The target was a bacterial STAS domain-containing protein.

Target sequence: MRAAMPEYYEIKIMGHLDLHWSDWFAGMKLTHLEGDETLLAGTLPDQAALHSLLERIRDLNLTLILVNCGSPSTQDADKNNKE

Starting binder sequence: SLPRRMNLLEALEYLRENSSALRPGQREAVEFHRNFVKEPIEEGETNLPYLEFDEEKEEYRVASPSVPEYFYSIVRIVLMLLKRVVEAKRQ

All structures and outcomes below were computed, and none has been tested by experiment.

The first variant was T46I+Y70H. The binder's loop residue Thr46 had no steady contact with the target, while Tyr70, also in a loop, lay against the target's His20. The predicted effect was neutral, and the starting binder remained the working design. Ile46 made no lasting contact and His70 only grazed the target's Asp18, so the tyrosine's packing seemed dispensable.

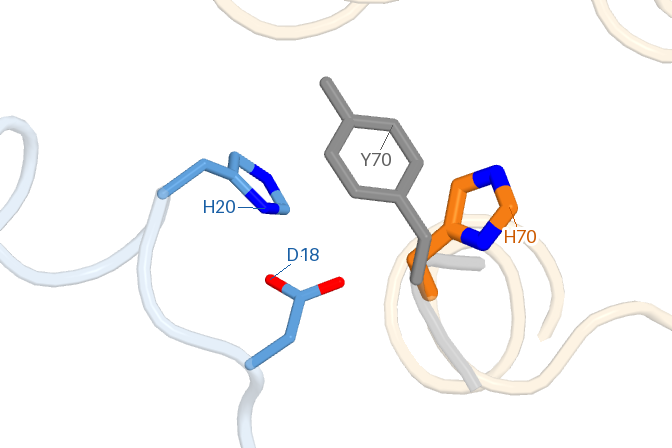
Y70H near the target's Asp18 and His20, with the old side chain gray, the new one orange and target residues blue. Here and below, any dashes link polar atoms that lie close in one sampled model; only those that persist from model to model count as bonds in the text.

In Q26L+E69Q+F71I, the binder's Gln26, on helix 2, had packed against the target's Asp59 and hydrogen-bonded to its backbone. Of the binder's loop residues, Glu69 had brushed the target's Asp18 and Phe71 had no regular partner. The predicted effect was negative, and no reliable binding pose emerged. Leucine cannot make the side-chain hydrogen bond of glutamine, a plausible cost, though any of the three mutations could have been responsible.

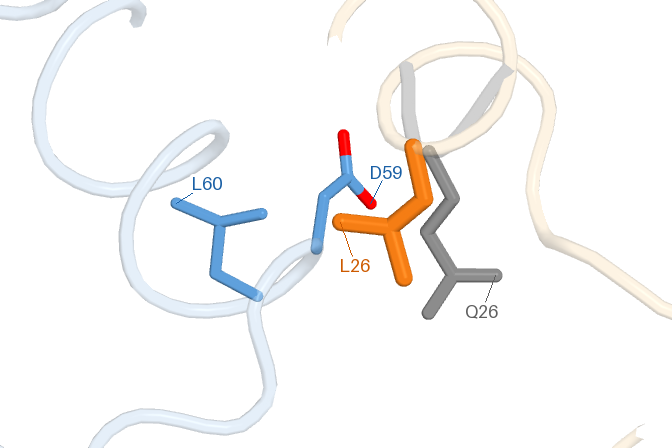
Q26L, overlaid on the earlier pose, beside the target's Asp59 and Leu60.

R23A+F36Y+Y70V came next. The binder's loop residue Arg23 had formed a salt bridge with the target's Asp59 and a hydrogen bond to the backbone of its Arg58, close to that residue's like charge. Phe36, on binder helix 2, and Tyr70 had both touched the target's His20. The prediction was essentially unchanged. Tyr36 kept that contact, Val70 skimmed the target's Asp18, and Ala23 lost touch with the target. Relief from charge repulsion may have offset the lost bonds.

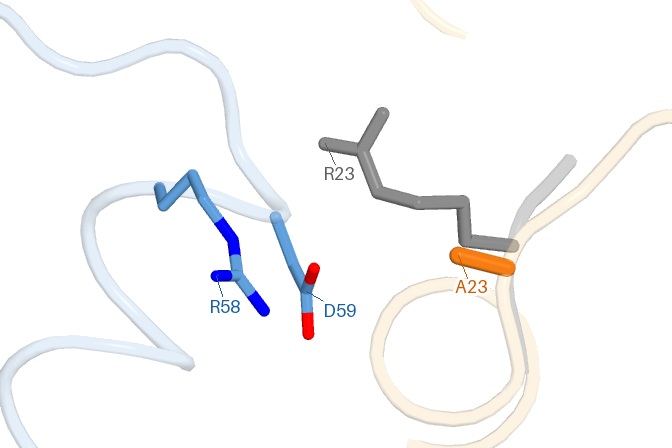
R23A with the target's Arg58 and Asp59.

H33M replaced a histidine on binder helix 2 that rested against the target's Trp21. The predicted effect was strongly positive, and this became the working design. Met33 packed on the same tryptophan, which gained contact with the binder's Phe32 and lost its packing with the binder's Ser73. A flexible, nonpolar methionine probably fitted the indole ring better than a rigid, polar histidine.

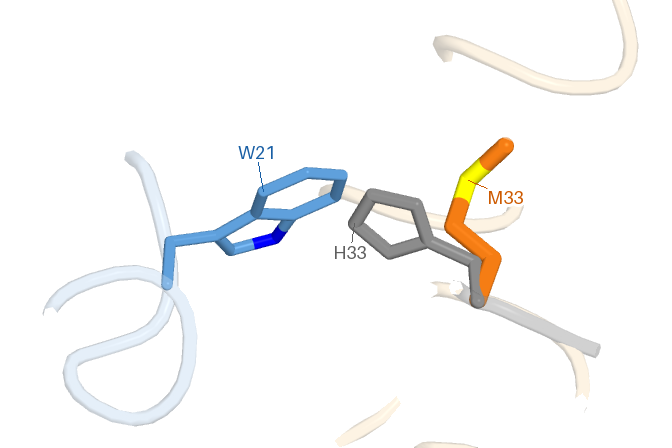
H33M next to the target's Trp21.

V62T+Y70H+I74T changed the binder's Val62, a strand residue with no stable target contact, Tyr70, which leaned on the target's His20, and Ile74 on helix 3, which just reached the target's Trp21. The predicted effect was positive, and all three mutations were carried forward.

Thr74 hydrogen-bonded to the target's Asp18 and Trp21, His70 packed on the target's His20 and made a backbone hydrogen bond to it, and Thr62 stayed out of contact. The binder's Ser73 added backbone bonds with Asp18, and its Phe36 reached Trp21. A small hydroxyl side chain should suit an aspartate and an indole NH, but the variant did not isolate Thr74's contribution.

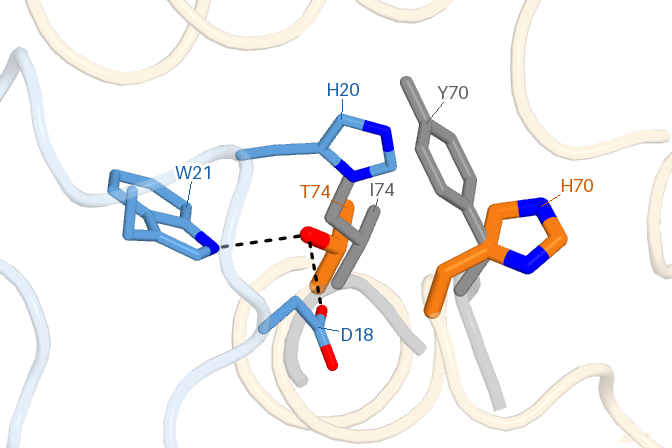
Y70H and I74T among the target's Asp18, His20 and Trp21.

A29L enlarged an alanine on binder helix 2 that sat against the target's Trp24. Here the predicted effect was strongly negative. Leu29 touched the target's Trp21, Trp24 and Leu60, but the binder's Phe36 lost Trp21 and its His70 lost the target's His20. The extra bulk probably wedged the surfaces apart, so a residue with more partners gave a poorer overall fit.

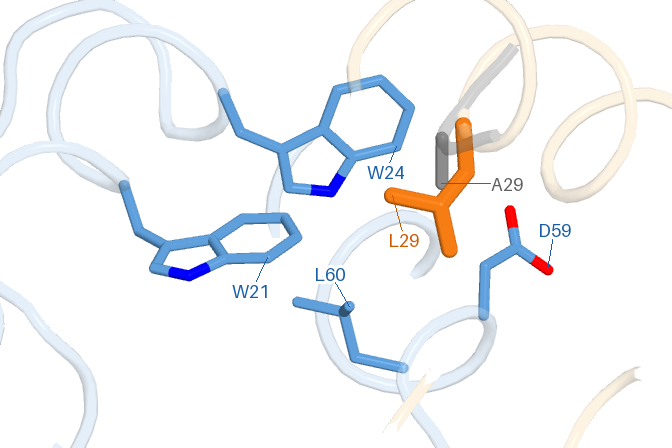
A29L with the target's Trp21, Trp24, Asp59 and Leu60.

Met80, on binder helix 3, had packed against the target's Leu60 and Asn61. With M80I, the predicted effect was negative. Ile80 retained only Asn61, and the binder's Phe36 and His70 lost the same contacts as with A29L. The shorter, branched side chain apparently could not reach Leu60.

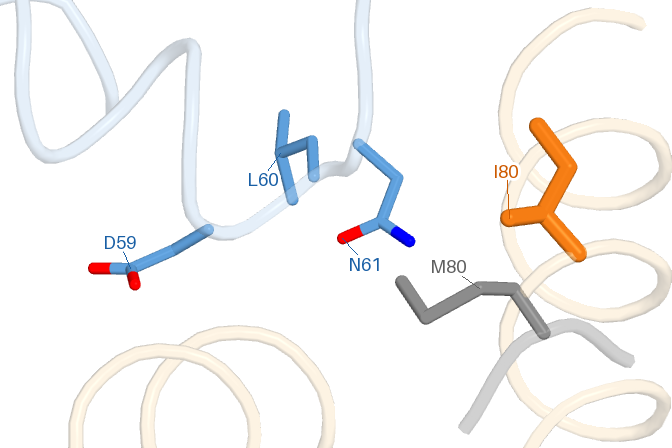
M80I beside the target's Asp59, Leu60 and Asn61.

M33L exchanged the binder methionine lying on the target's Trp21 for another nonpolar residue. The predicted effect was negative. Leu33 still touched Trp21, but the contacts from the binder's Phe36 to Trp21 and from its His70 to the target's His20 disappeared. Hydrophobicity alone seemed insufficient, and methionine's unbranched shape probably mattered too.

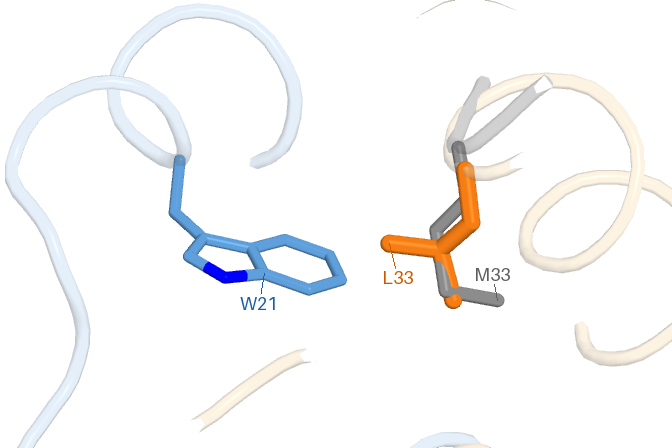
M33L against the target's Trp21.

M33R+E69N+F71A altered the binder's Met33, Glu69 and Phe71, which had respectively packed on the target's Trp21, grazed its Asp18 and packed on its His20. Together they had a negative predicted effect. Arg33 formed a salt bridge with Asp18 and touched His20 and Trp21, while Asn69 had no steady partner and Ala71 only brushed Asp18. The binder's His70 and Ser73 each lost a backbone hydrogen bond. Burying a charge or removing the phenyl ring may have cost more than the salt bridge returned.

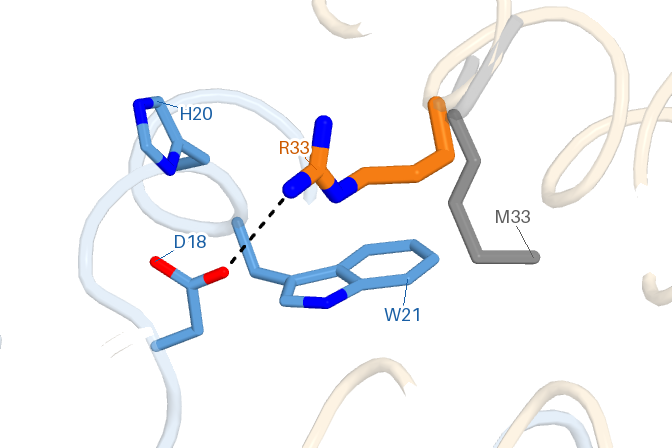
M33R with the target's Asp18, His20 and Trp21.

A29V+I77V changed the binder's Ala29, against the target's Trp24, and Ile77, which reached from helix 3 to the target's Trp21 and Leu60. The predicted effect was negative. Val77 kept both partners and Val29 added Trp21 and Leu60, while the binder's Phe36 and His70 lost contacts as before. Crowding at position 29 or looser packing at 77 could have explained it.

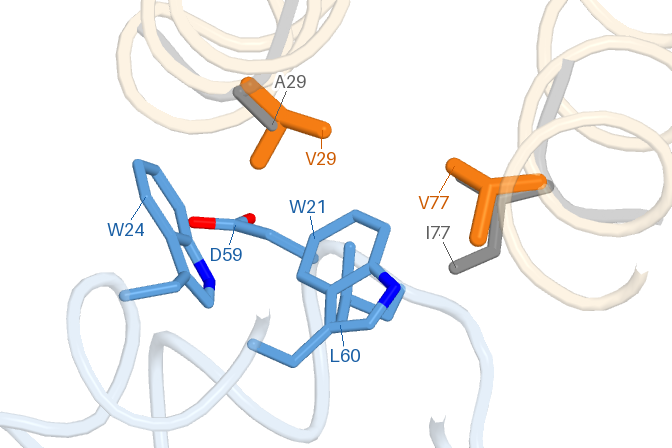
A29V and I77V near the target's Trp21, Trp24, Asp59 and Leu60.

In R23K+Y72P, the binder's Arg23 had bonded to the target's Asp59 and the backbone of its Arg58, and Tyr72, on helix 3, had made a backbone hydrogen bond to the target's Asp18. The pair had a positive predicted effect and entered the working design.

Lys23 kept the salt bridge without the bond to Arg58, and Pro72 packed against Asp18. Proline may have steadied the start of the helix, although the two mutations were not separated. The binder's His70 lost the target's His20 here too, so that loss alone was a weak explanation for the earlier setbacks.

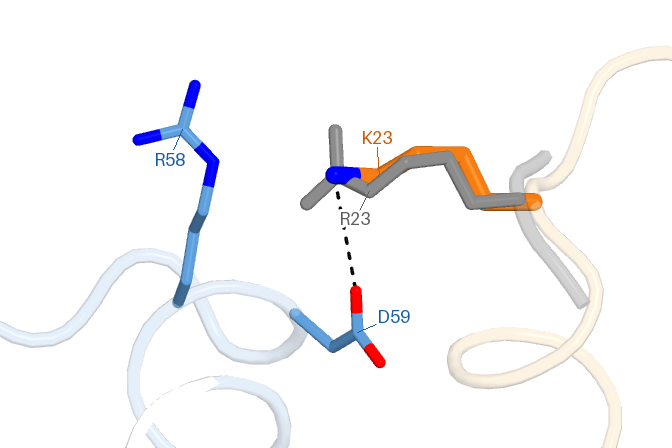
R23K beside the target's Arg58 and Asp59.

F32V shortened a residue on binder helix 2 that spanned the target's Trp21, Asp23 and Trp24. The predicted effect was negative and large. Val32 still touched both tryptophans but no longer reached Asp23. A broad aromatic ring probably covered this surface in a way that valine could not.

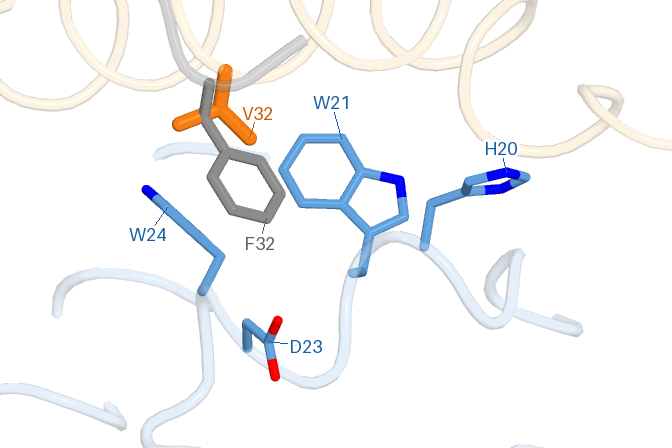
F32V with the target's His20, Trp21, Asp23 and Trp24.

A29E+I77L changed the binder's Ala29, facing the target's Trp24, and Ile77, facing its Trp21 and Leu60. The predicted effect was sharply negative, leaving no trustworthy pose. A large, charged glutamate would probably fit badly in this tight, nonpolar site, though Leu77 could also have contributed.

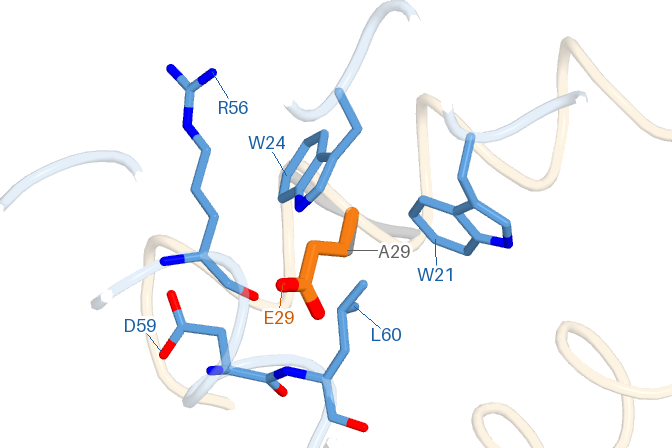
A29E, overlaid on the earlier pose, with the target's Trp21, Trp24, Arg56, Asp59 and Leu60.

K23S+A29K+M80Q replaced the binder's Lys23, paired with the target's Asp59, Ala29, against its Trp24, and Met80, against its Leu60 and Asn61. A strongly negative effect was predicted, and the binder could not be placed with confidence. Removing a salt bridge while making two nonpolar positions polar offered several possible causes.

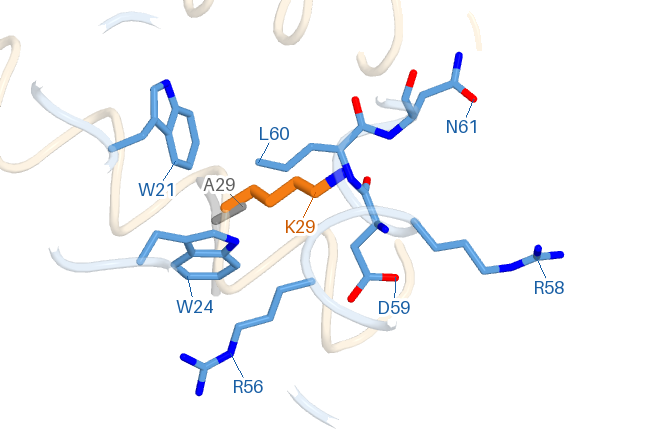
A29K, overlaid on the earlier pose, with the target's Trp21, Trp24, Arg56 and Arg58 through Asn61.

A29L+F71Y altered the binder's Ala29 and Phe71, which had rested on the target's Trp24 and His20, respectively. The predicted effect was heavily negative. Leu29 again spread across the target's Trp21, Trp24 and Leu60, while Tyr71 left His20 and only grazed the target's Asp18. The binder's Lys23 and Gln26 lost their bonds to the target's Asp59. Since A29L had been harmful alone, crowding was the simplest explanation.

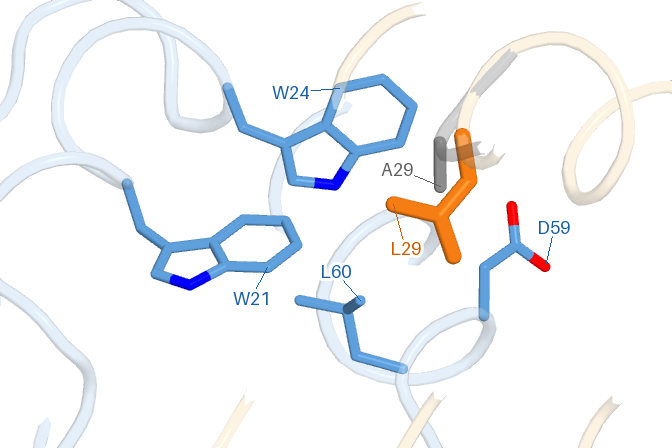
A29L among the target's Trp21, Trp24, Asp59 and Leu60.

E28D shortened an acidic residue on binder helix 2 that touched the target's Trp24. The predicted effect was neutral, and the working design stayed as it was. Asp28 kept the contact, suggesting that side-chain length mattered little here.

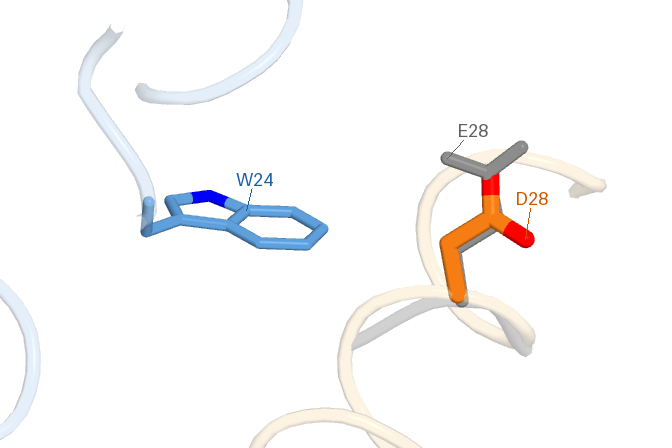
E28D beside the target's Trp24.

G25L added a side chain on binder helix 2, where glycine had only skimmed the target's Trp24 and Asp59. The prediction hardly moved, and the mutation was not kept. Leu25 packed on the target's Glu55, Arg56 and Asp59, while the binder's Pro72 lost the target's Asp18. Those charged neighbors probably offered leucine little hydrophobic reward.

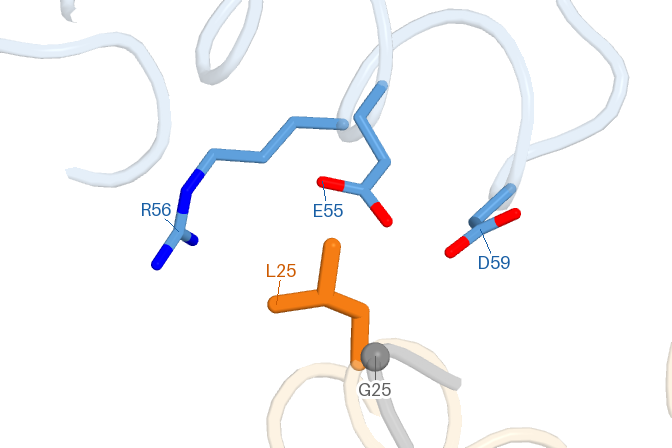
G25L with the target's Glu55, Arg56 and Asp59.

I77V trimmed the binder isoleucine that packed on the target's Trp21 and Leu60. Its predicted effect was negative. Val77 held Leu60 but lost Trp21, suggesting that isoleucine's extra carbon helped fill the space. This mutation could therefore also have accounted for the decline with A29V+I77V.

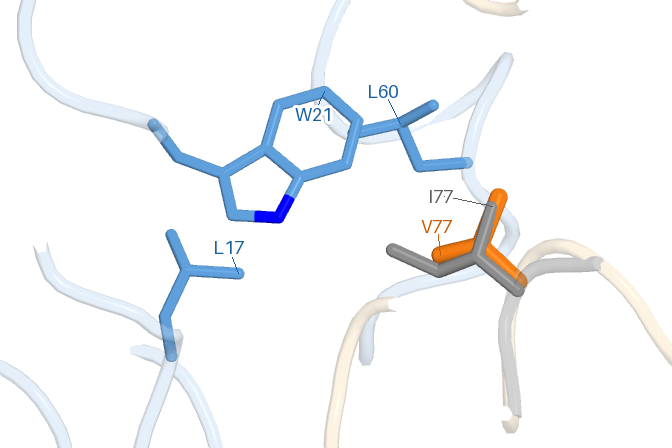
I77V near the target's Leu17, Trp21 and Leu60.

The best design overall carried R23K+H33M+V62T+Y70H+Y72P+I74T. It was predicted to be far better than the starting binder, with a confidently modelled interface.

Final binder sequence: SLPRRMNLLEALEYLRENSSALKPGQREAVEFMRNFVKEPIEEGETNLPYLEFDEEKEEYRTASPSVPEHFPSTVRIVLMLLKRVVEAKRQ

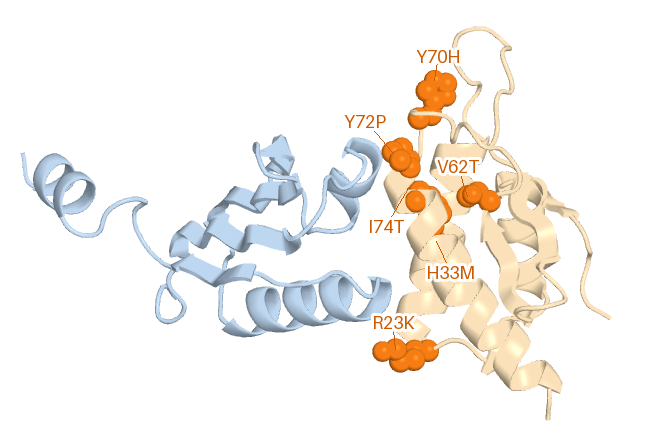
The final complex, with the target pale blue, the binder pale orange and side chains that differ from the start as orange spheres.

The predictions favored closely fitted nonpolar packing around the target's Trp21, Trp24 and Leu60. On the binder, that meant a tiny alanine at 29, a broad phenylalanine at 32, flexible methionines at 33 and 80, and isoleucine at 77, with Phe36 and Phe71 against the target's His20.

Around this core, the favored design offered Ser73 and Thr74 as hydrogen-bond partners for the target's Asp18, with Pro72 alongside, and Lys23 and Gln26 for the target's Asp59. The evidence for these binder residues was less direct, because they were either left unchanged or mutated in combination. Binder positions 25, 28 and 70 tolerated the substitutions tried.

The predictions argued against bulk at binder position 29, against shrinking 32 or 77, and against branched replacements for either methionine. Charges introduced at 29 or 33 also fared poorly, though always alongside other mutations.